Nanobody substitutions against an Nlp family regulator

A single lysine sits on one helix of this binding site, among acidic, polar and nonpolar residues spread over helices and loops. The target is an Nlp family transcriptional regulator from Rhodospirillales, possibly just one domain of it, and the binder is a nanobody. Every structure and binding effect described here was computed, and none was measured.

Target sequence: MALANQHPEDVKAAVRKTGITLTALGIRAGIPGATVRKCLYTPCPKGNRVVADYLGLDLFALWPEWYDRDGNRLSSRSRKTSAARSAGHRQKAAAA

Starting nanobody: EVQLVESGGGLVQAGGSLRLSCVASGIILELYMMAWYRQPPGNERDWVATIARERINYADSVKGRFTVSRDNAKNTLYLQMNSLEPEDTATYYCWDVGNRIWGQGTLVTVSS

This is the structural model for those sequences.
């Protein structure tokens, strides 16, 4: 069963539908708007976490091709021994 | 005003099935990224699944047992839950990611 990242345009739309731009989100988070835009297409932990936290989702929910369930970046040689933590499920949405 | 109303929860024995519904008003559901979350008694909300357009991702704990679907004509999101286990006991919520709005939740209790 293949896991697929959410399409960049869907993530972009989700942010825009909250009433802000990716550039504005970058400003709020203290990172360049270009980083926020780029992170939708290639793994960028800082940008990815900013977007995920803002949307109230964990990294794995958005980018299972790039992150494991603990929110650690997948590499060609991941050696995660700690299984199934719900750290990425800290629910920003519940605080909103 | 955007409103999400979950339904379909109830008491079911282990191994059973339920289908939850989330009816949306004030948005066209298919245009929004949506998620299912659940909150087990005494615990934080846990992610279950996320859907946008044709892409659906599942938490490993439910993969193969739960299926998300959407009926655009009825503006309704579904969660089909099969092979239910007592650990699936929780209040299930739909989450409108773009509007940052939760539904009221629907309780699912799975008895052993």
């Amino acid at each position: 069963m293949a896991l697929a990242n959410q399409h960049p345009e869907d993530v972009k739309a989700a942010v825009r539908k909250t009433g802000i731009t990716l550039t504005a989100l970058g400003i709020r988070a203290g990172i360049p708007g270009a980083t926020v835009r780029k992170c939708l297409y290639t793994p960028c932990p800082k940008g990815n976490r900013v977007v995920a936290d803002y949307l109230g989702l964990d990294l794995f929910a958005l980018w299972p091709e790039w992150y494991d369930r603990d929110g650690n970046r997948l590499s060609s040689r991941s050696r995660k021994t700690s299984a199934a933590r719900s750290a990425g499920h800290r629910q920003k949405a519940a605080a909103a | 005003e955007v409103q999400l109303v979950e339904s379909g929860g109830g008491l079911v024995q282990a191994g059973g099935s339920l289908r939850l519904s989330c009816v949306a008003s004030g948005i066209i559901l298919e245009l929004y990224m949506m998620a299912w979350y659940r909150q087990p008694p005494g615990n934080e909300r846990d992610w279950v699944a996320t859907i946008a357009r044709e892409r659906i991702n599942y938490a490993d704990s439910v993969k193969g047992r739960f299926t998300v679907s959407r009926d655009n004509a009825k503006n309704t999101l579904y969660l089909q839950m099969n092979s239910l286990e007592p650990e699936d006991t929780a209040t299930y919520y739909c989450w409108d990611v773009g509007n940052r709005i939760w539904g009221q939740g629907t309780l699912v209790t799975v008895s052993s």

Numbering runs sequentially along each chain rather than following an antibody scheme. Each variant added two nanobody substitutions to the running best and was compared with it, so each outcome belongs to the pair.

1. With Y32D and M33Y in CDR1, predicted affinity was lower. M33 had nestled against target Q6, D10, V11 and L62, whereas Y33 lay along target D10, A13, A14 and K17 in a shifted pose. D32 lost the tyrosine's contact with target K17. The rigid ring may have fitted less well where the flexible methionine had been. The starting design remained the running best.

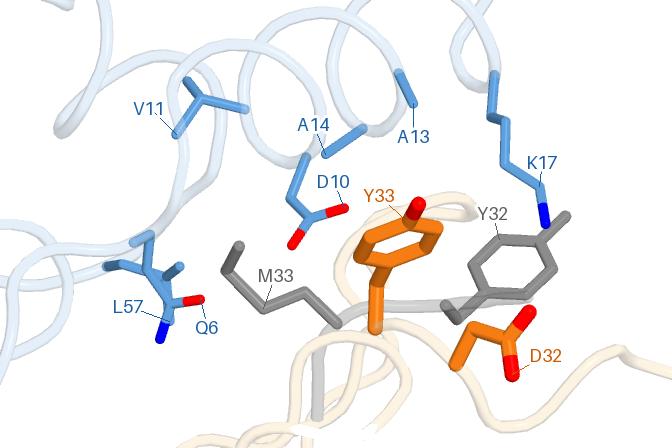
M33Y and Y32D near target D10, V11 and K17, with old side chains gray, new ones orange and target residues blue. In every panel, a dashed line is a polar contact in that particular model; only those that persist from model to model count as bonds in the text.

2. W95A and G98L in CDR3 were predicted to destabilize the complex greatly. W95 had hydrogen-bonded to the backbone of target L55, and the G98 backbone to that of target T18. The variant had no reliable pose, but alanine offers neither tryptophan's ring NH nor its bulk.

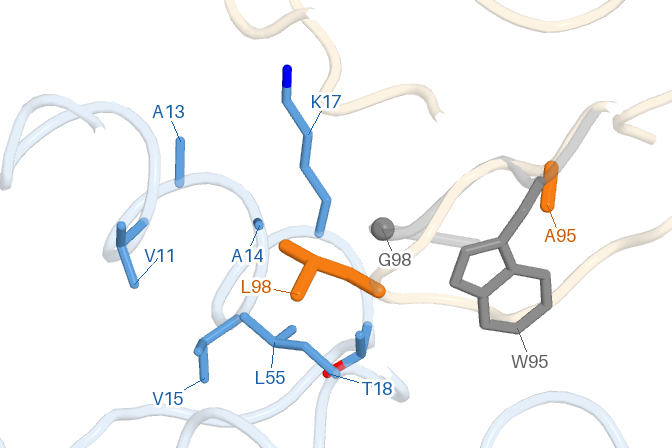
G98L and W95A overlaid on the earlier pose, near target T18 and L55.

3. Predicted binding was much weaker with T50D in CDR2 and R100I in CDR3. T50 had grazed target Q6, L57 and A61, while R100 had rested against target T18 and Y54. The model could not place this variant with confidence. Burying an aspartate and shortening the arginine's reach were both plausible costs.

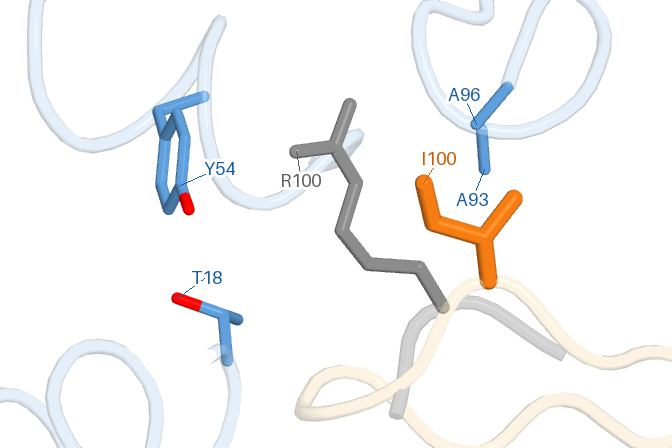
R100I overlaid on the earlier pose, near target T18 and Y54.

4. E54I and R55M in CDR2 gave much higher predicted affinity. E54 had made no lasting contact, but I54 packed against target H7 and D10, with a backbone hydrogen bond to D10. R55 had touched target A4, N5 and Q6; in the shifted pose, the M55 backbone bonded to target Q6 and D10. Removing a negative charge near that aspartate may have let the loop settle against it. This became the running best.

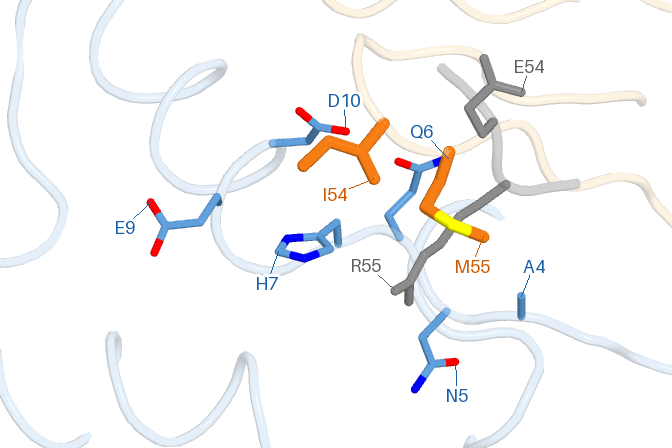
R55M and E54I beside target Q6, H7 and D10.

5. Y58V in CDR2 and W95M in CDR3 were computed to be highly unfavorable, and no dependable pose emerged. Y58 had only brushed target L3, whereas W95 covered target G56 and L57 and bonded to the L55 backbone. Methionine is hydrophobic but cannot donate that hydrogen bond, making it the likelier culprit.

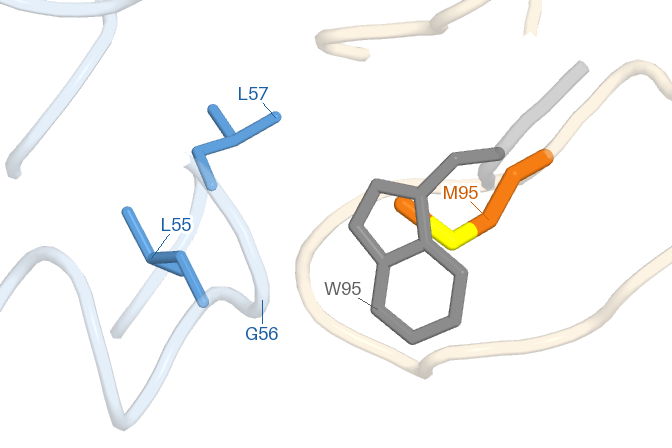
W95M beside target L55, G56 and L57.

6. For Y32R in CDR1 and R53K in CDR2, predicted binding was sharply reduced. Y32 had lain along target D10, A13, A14 and K17, hydrogen-bonding to D10, as did the R53 backbone. With no trustworthy pose the cause was unclear, though an arginine beside target K17 could have been repelled.

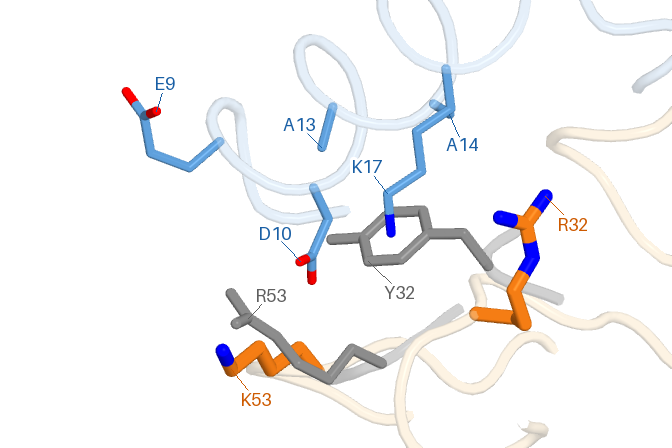
Y32R and R53K near target D10, A14 and K17.

7. Y32N in CDR1 and G98K in CDR3 improved predicted binding. N32 gave up the tyrosine's broad contact and only skimmed target K17. K98 packed against that lysine, presumably through its hydrocarbon stem, where G98 had just grazed target T18. Nanobody M33 also regained contact with target L62, which may have helped offset the lost ring. Both substitutions were carried forward.

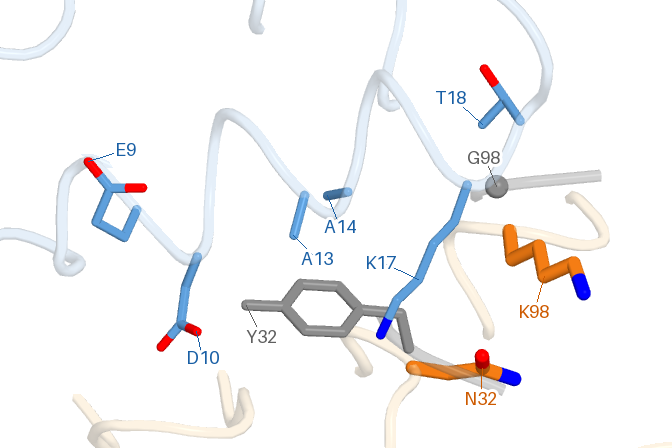
Y32N and G98K near target D10, K17 and T18.

8. L31D in CDR1 and N57S in CDR2 were predicted to stabilize the complex. L31 had reached target K17 through a backbone hydrogen bond, while D31 formed a salt bridge with it, and nanobody N32 added a hydrogen bond. S57 kept the asparagine's bonds to target Q6 and the A4 backbone but lost the one to A61. The new charge pairing was a plausible source of the gain, and this variant became the running best.

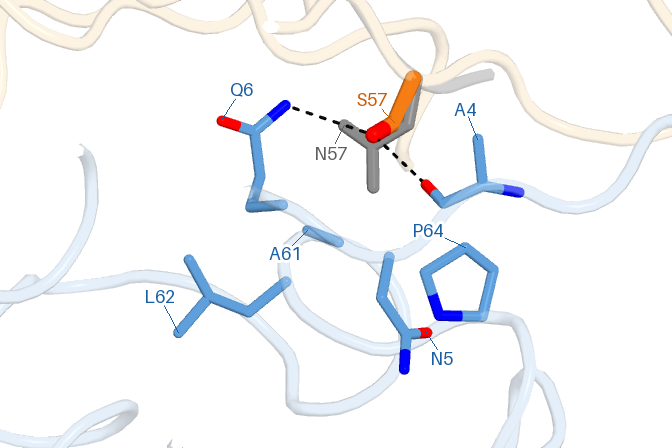
N57S among target A4, Q6 and A61.

9. Predicted affinity was far lower with S57D in CDR2 and V97T in CDR3, and the pose was uncertain. S57 had bonded to target A4 and Q6, and V97 had sat against target L55 and L57. Aspartate cannot donate a hydrogen bond as serine does, and threonine would bring a hydroxyl to a leucine patch, so either could have hurt.

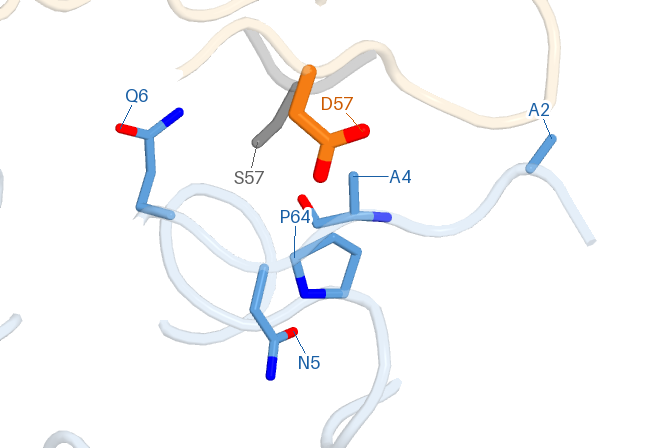
S57D overlaid on the earlier pose, near target A4, N5 and Q6.

10. D31N in CDR1 and A52L in CDR2 made predicted binding much weaker. No reliable pose was found. Neutral asparagine could not keep the salt bridge to target K17, and leucine may have been too large for the spot where A52 met target D10.

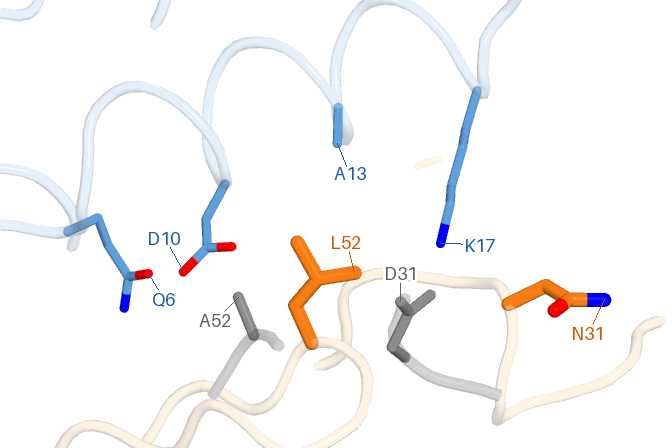
A52L and D31N near target D10 and K17.

11. The pair S57P in CDR2 and R100E in CDR3 was computed to be very unfavorable, with no convincing placement. Proline lacks the hydroxyl S57 had offered target A4 and Q6. R100 had packed against target Y54 and bonded to both its side chain and backbone, an arrangement that the shorter, negative glutamate was unlikely to reproduce.

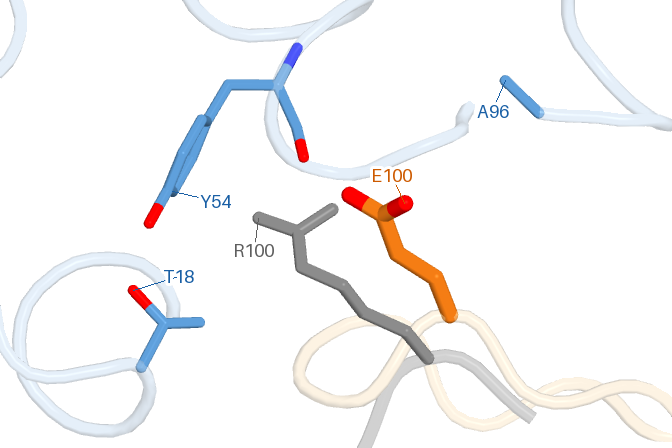
R100E overlaid on the earlier pose, near target T18 and Y54.

12. With A52N and S57N, both in CDR2, predicted binding was greatly reduced. N52 hydrogen-bonded to target Q6 and D10, where alanine had simply touched D10. However, the restored N57 made only glancing contacts in place of serine's bonds, and nanobody M33 lost its packing against target D10 and V11. The new hydrogen bonds apparently did not repay the disturbed fit.

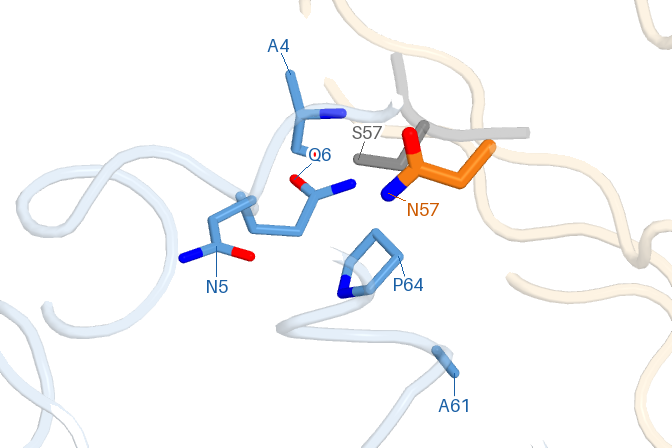
S57N near target A4, Q6, A61 and P64.

13. A35K in CDR1 and S57V in CDR2 were predicted to destabilize the complex severely, leaving its pose unresolved. A35 had lightly touched target L57, so lysine probably forced a long, charged side chain toward a nonpolar surface. Valine also lacked the serine hydroxyl facing target A4 and Q6.

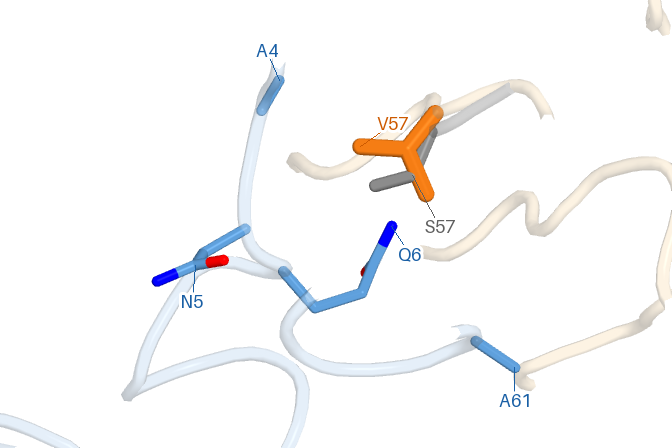
S57V overlaid on the earlier pose, near target A4, Q6 and A61.

14. Combining A52N in CDR2 with W95S in CDR3 gave much lower predicted affinity. The nanobody took a different pose, with position 52 against target L57 instead of D10. S95 made no persistent contact, abandoning tryptophan's hold on target L55, G56 and L57. Losing that anchor may have allowed the rearrangement.

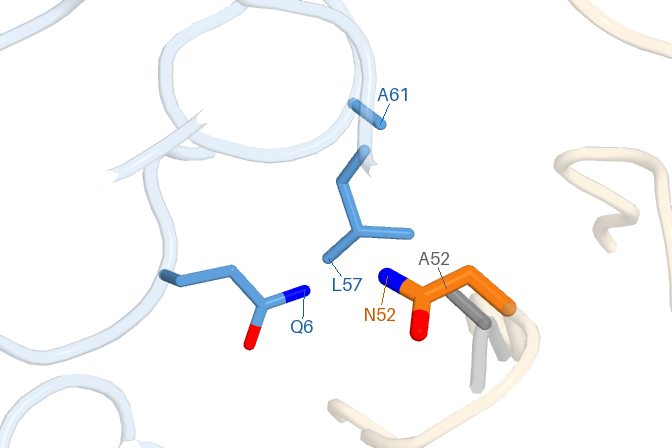
A52N near target Q6, L57 and A61, with the old binder overlaid on the new pose.

15. Predicted binding was far weaker for A52H and S57Y in CDR2. Both put rings where small residues had met the target, A52 at D10 and S57 at A4 and Q6. Crowding seemed likely, although there was no credible pose to confirm it.

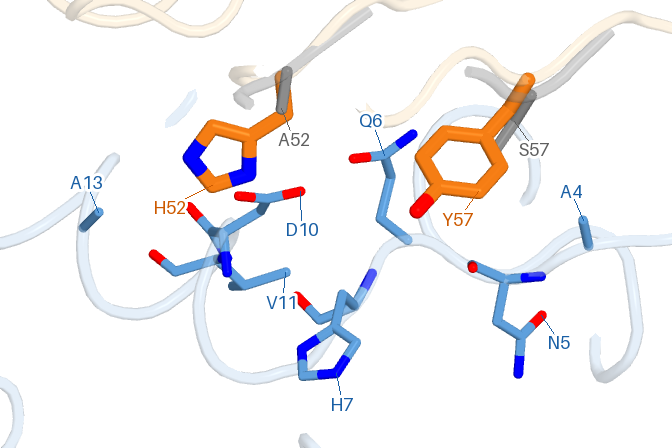
S57Y and A52H overlaid on the earlier pose, near target A4, Q6 and D10.

16. A52V in CDR2 and K98T in CDR3 were computed to be strongly unfavorable, again without a well-defined pose. Even valine may have been too bulky beside target D10, and threonine probably lacked the reach that let K98 lie against target K17.

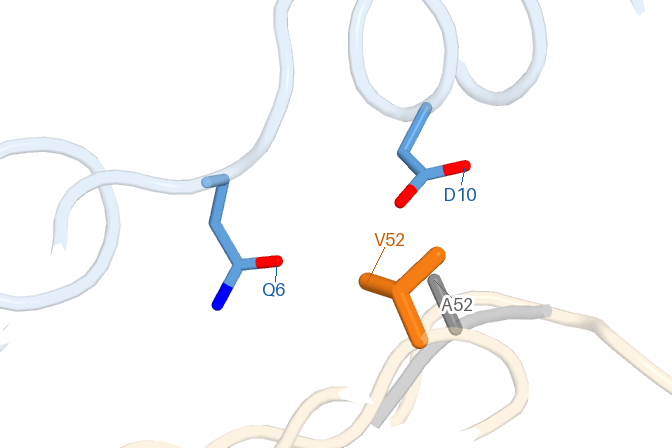
A52V beside target Q6 and D10.

17. With D31G in CDR1 and T50N in CDR2, predicted affinity was much lower. G31 reached target K17 with a backbone hydrogen bond in place of the salt bridge. N50 kept threonine's bond to the target A61 backbone but lost its contacts with Q6. Nanobody M33 also slipped off target V11 and L62, suggesting a looser fit overall.

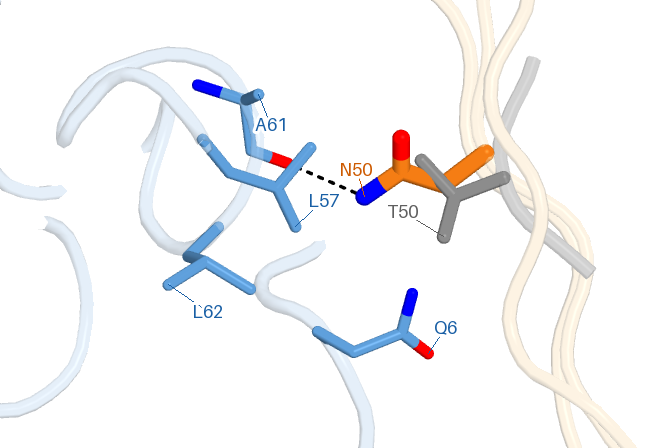
T50N near target Q6, L57, A61 and L62.

The best design overall was variant 8, carrying L31D, Y32N, E54I, R55M, N57S and G98K. Its predicted binding was much stronger than that of the start, and its interface was modelled with confidence.

Final nanobody: EVQLVESGGGLVQAGGSLRLSCVASGIILEDNMMAWYRQPPGNERDWVATIARIMISYADSVKGRFTVSRDNAKNTLYLQMNSLEPEDTATYYCWDVKNRIWGQGTLVTVSS

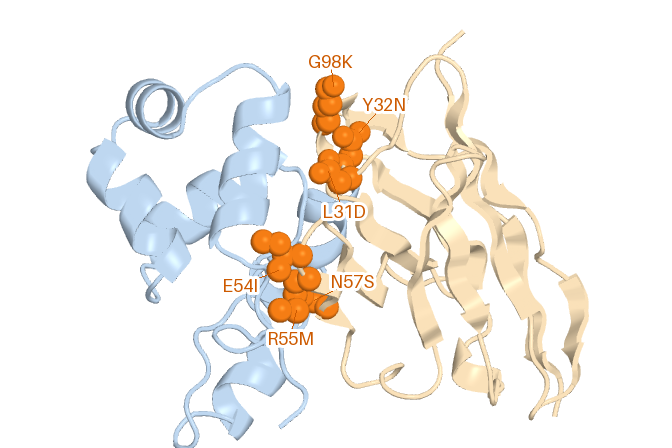
The final complex, with the target pale blue, the nanobody pale orange and side chains that differ from the start as orange spheres.

For this target, the predictions favor surrounding its K17 with an acidic side chain at nanobody position 31, a small polar one at 32 and a long one at 98. Around target Q6, H7 and D10, they favor a CDR2 that makes backbone hydrogen bonds, with nonpolar residues at 54 and 55, alanine at 52, and small hydroxyl side chains at 50 and 57. Nanobody M33 supplies flexible packing against target V11 and L62.

Target L55 and L57 appear to want the nanobody's W95 and V97, and target Y54 its R100. The framework contributes too, with W47 against target F60 and A61 and D46 paired with target R69 and R90, though neither was varied. Because substitutions came in pairs, these preferences are inferences. The predictions argue against replacing W95, enlarging positions 52 or 57, removing the charge at 31, or putting charged and polar groups against the target's leucines.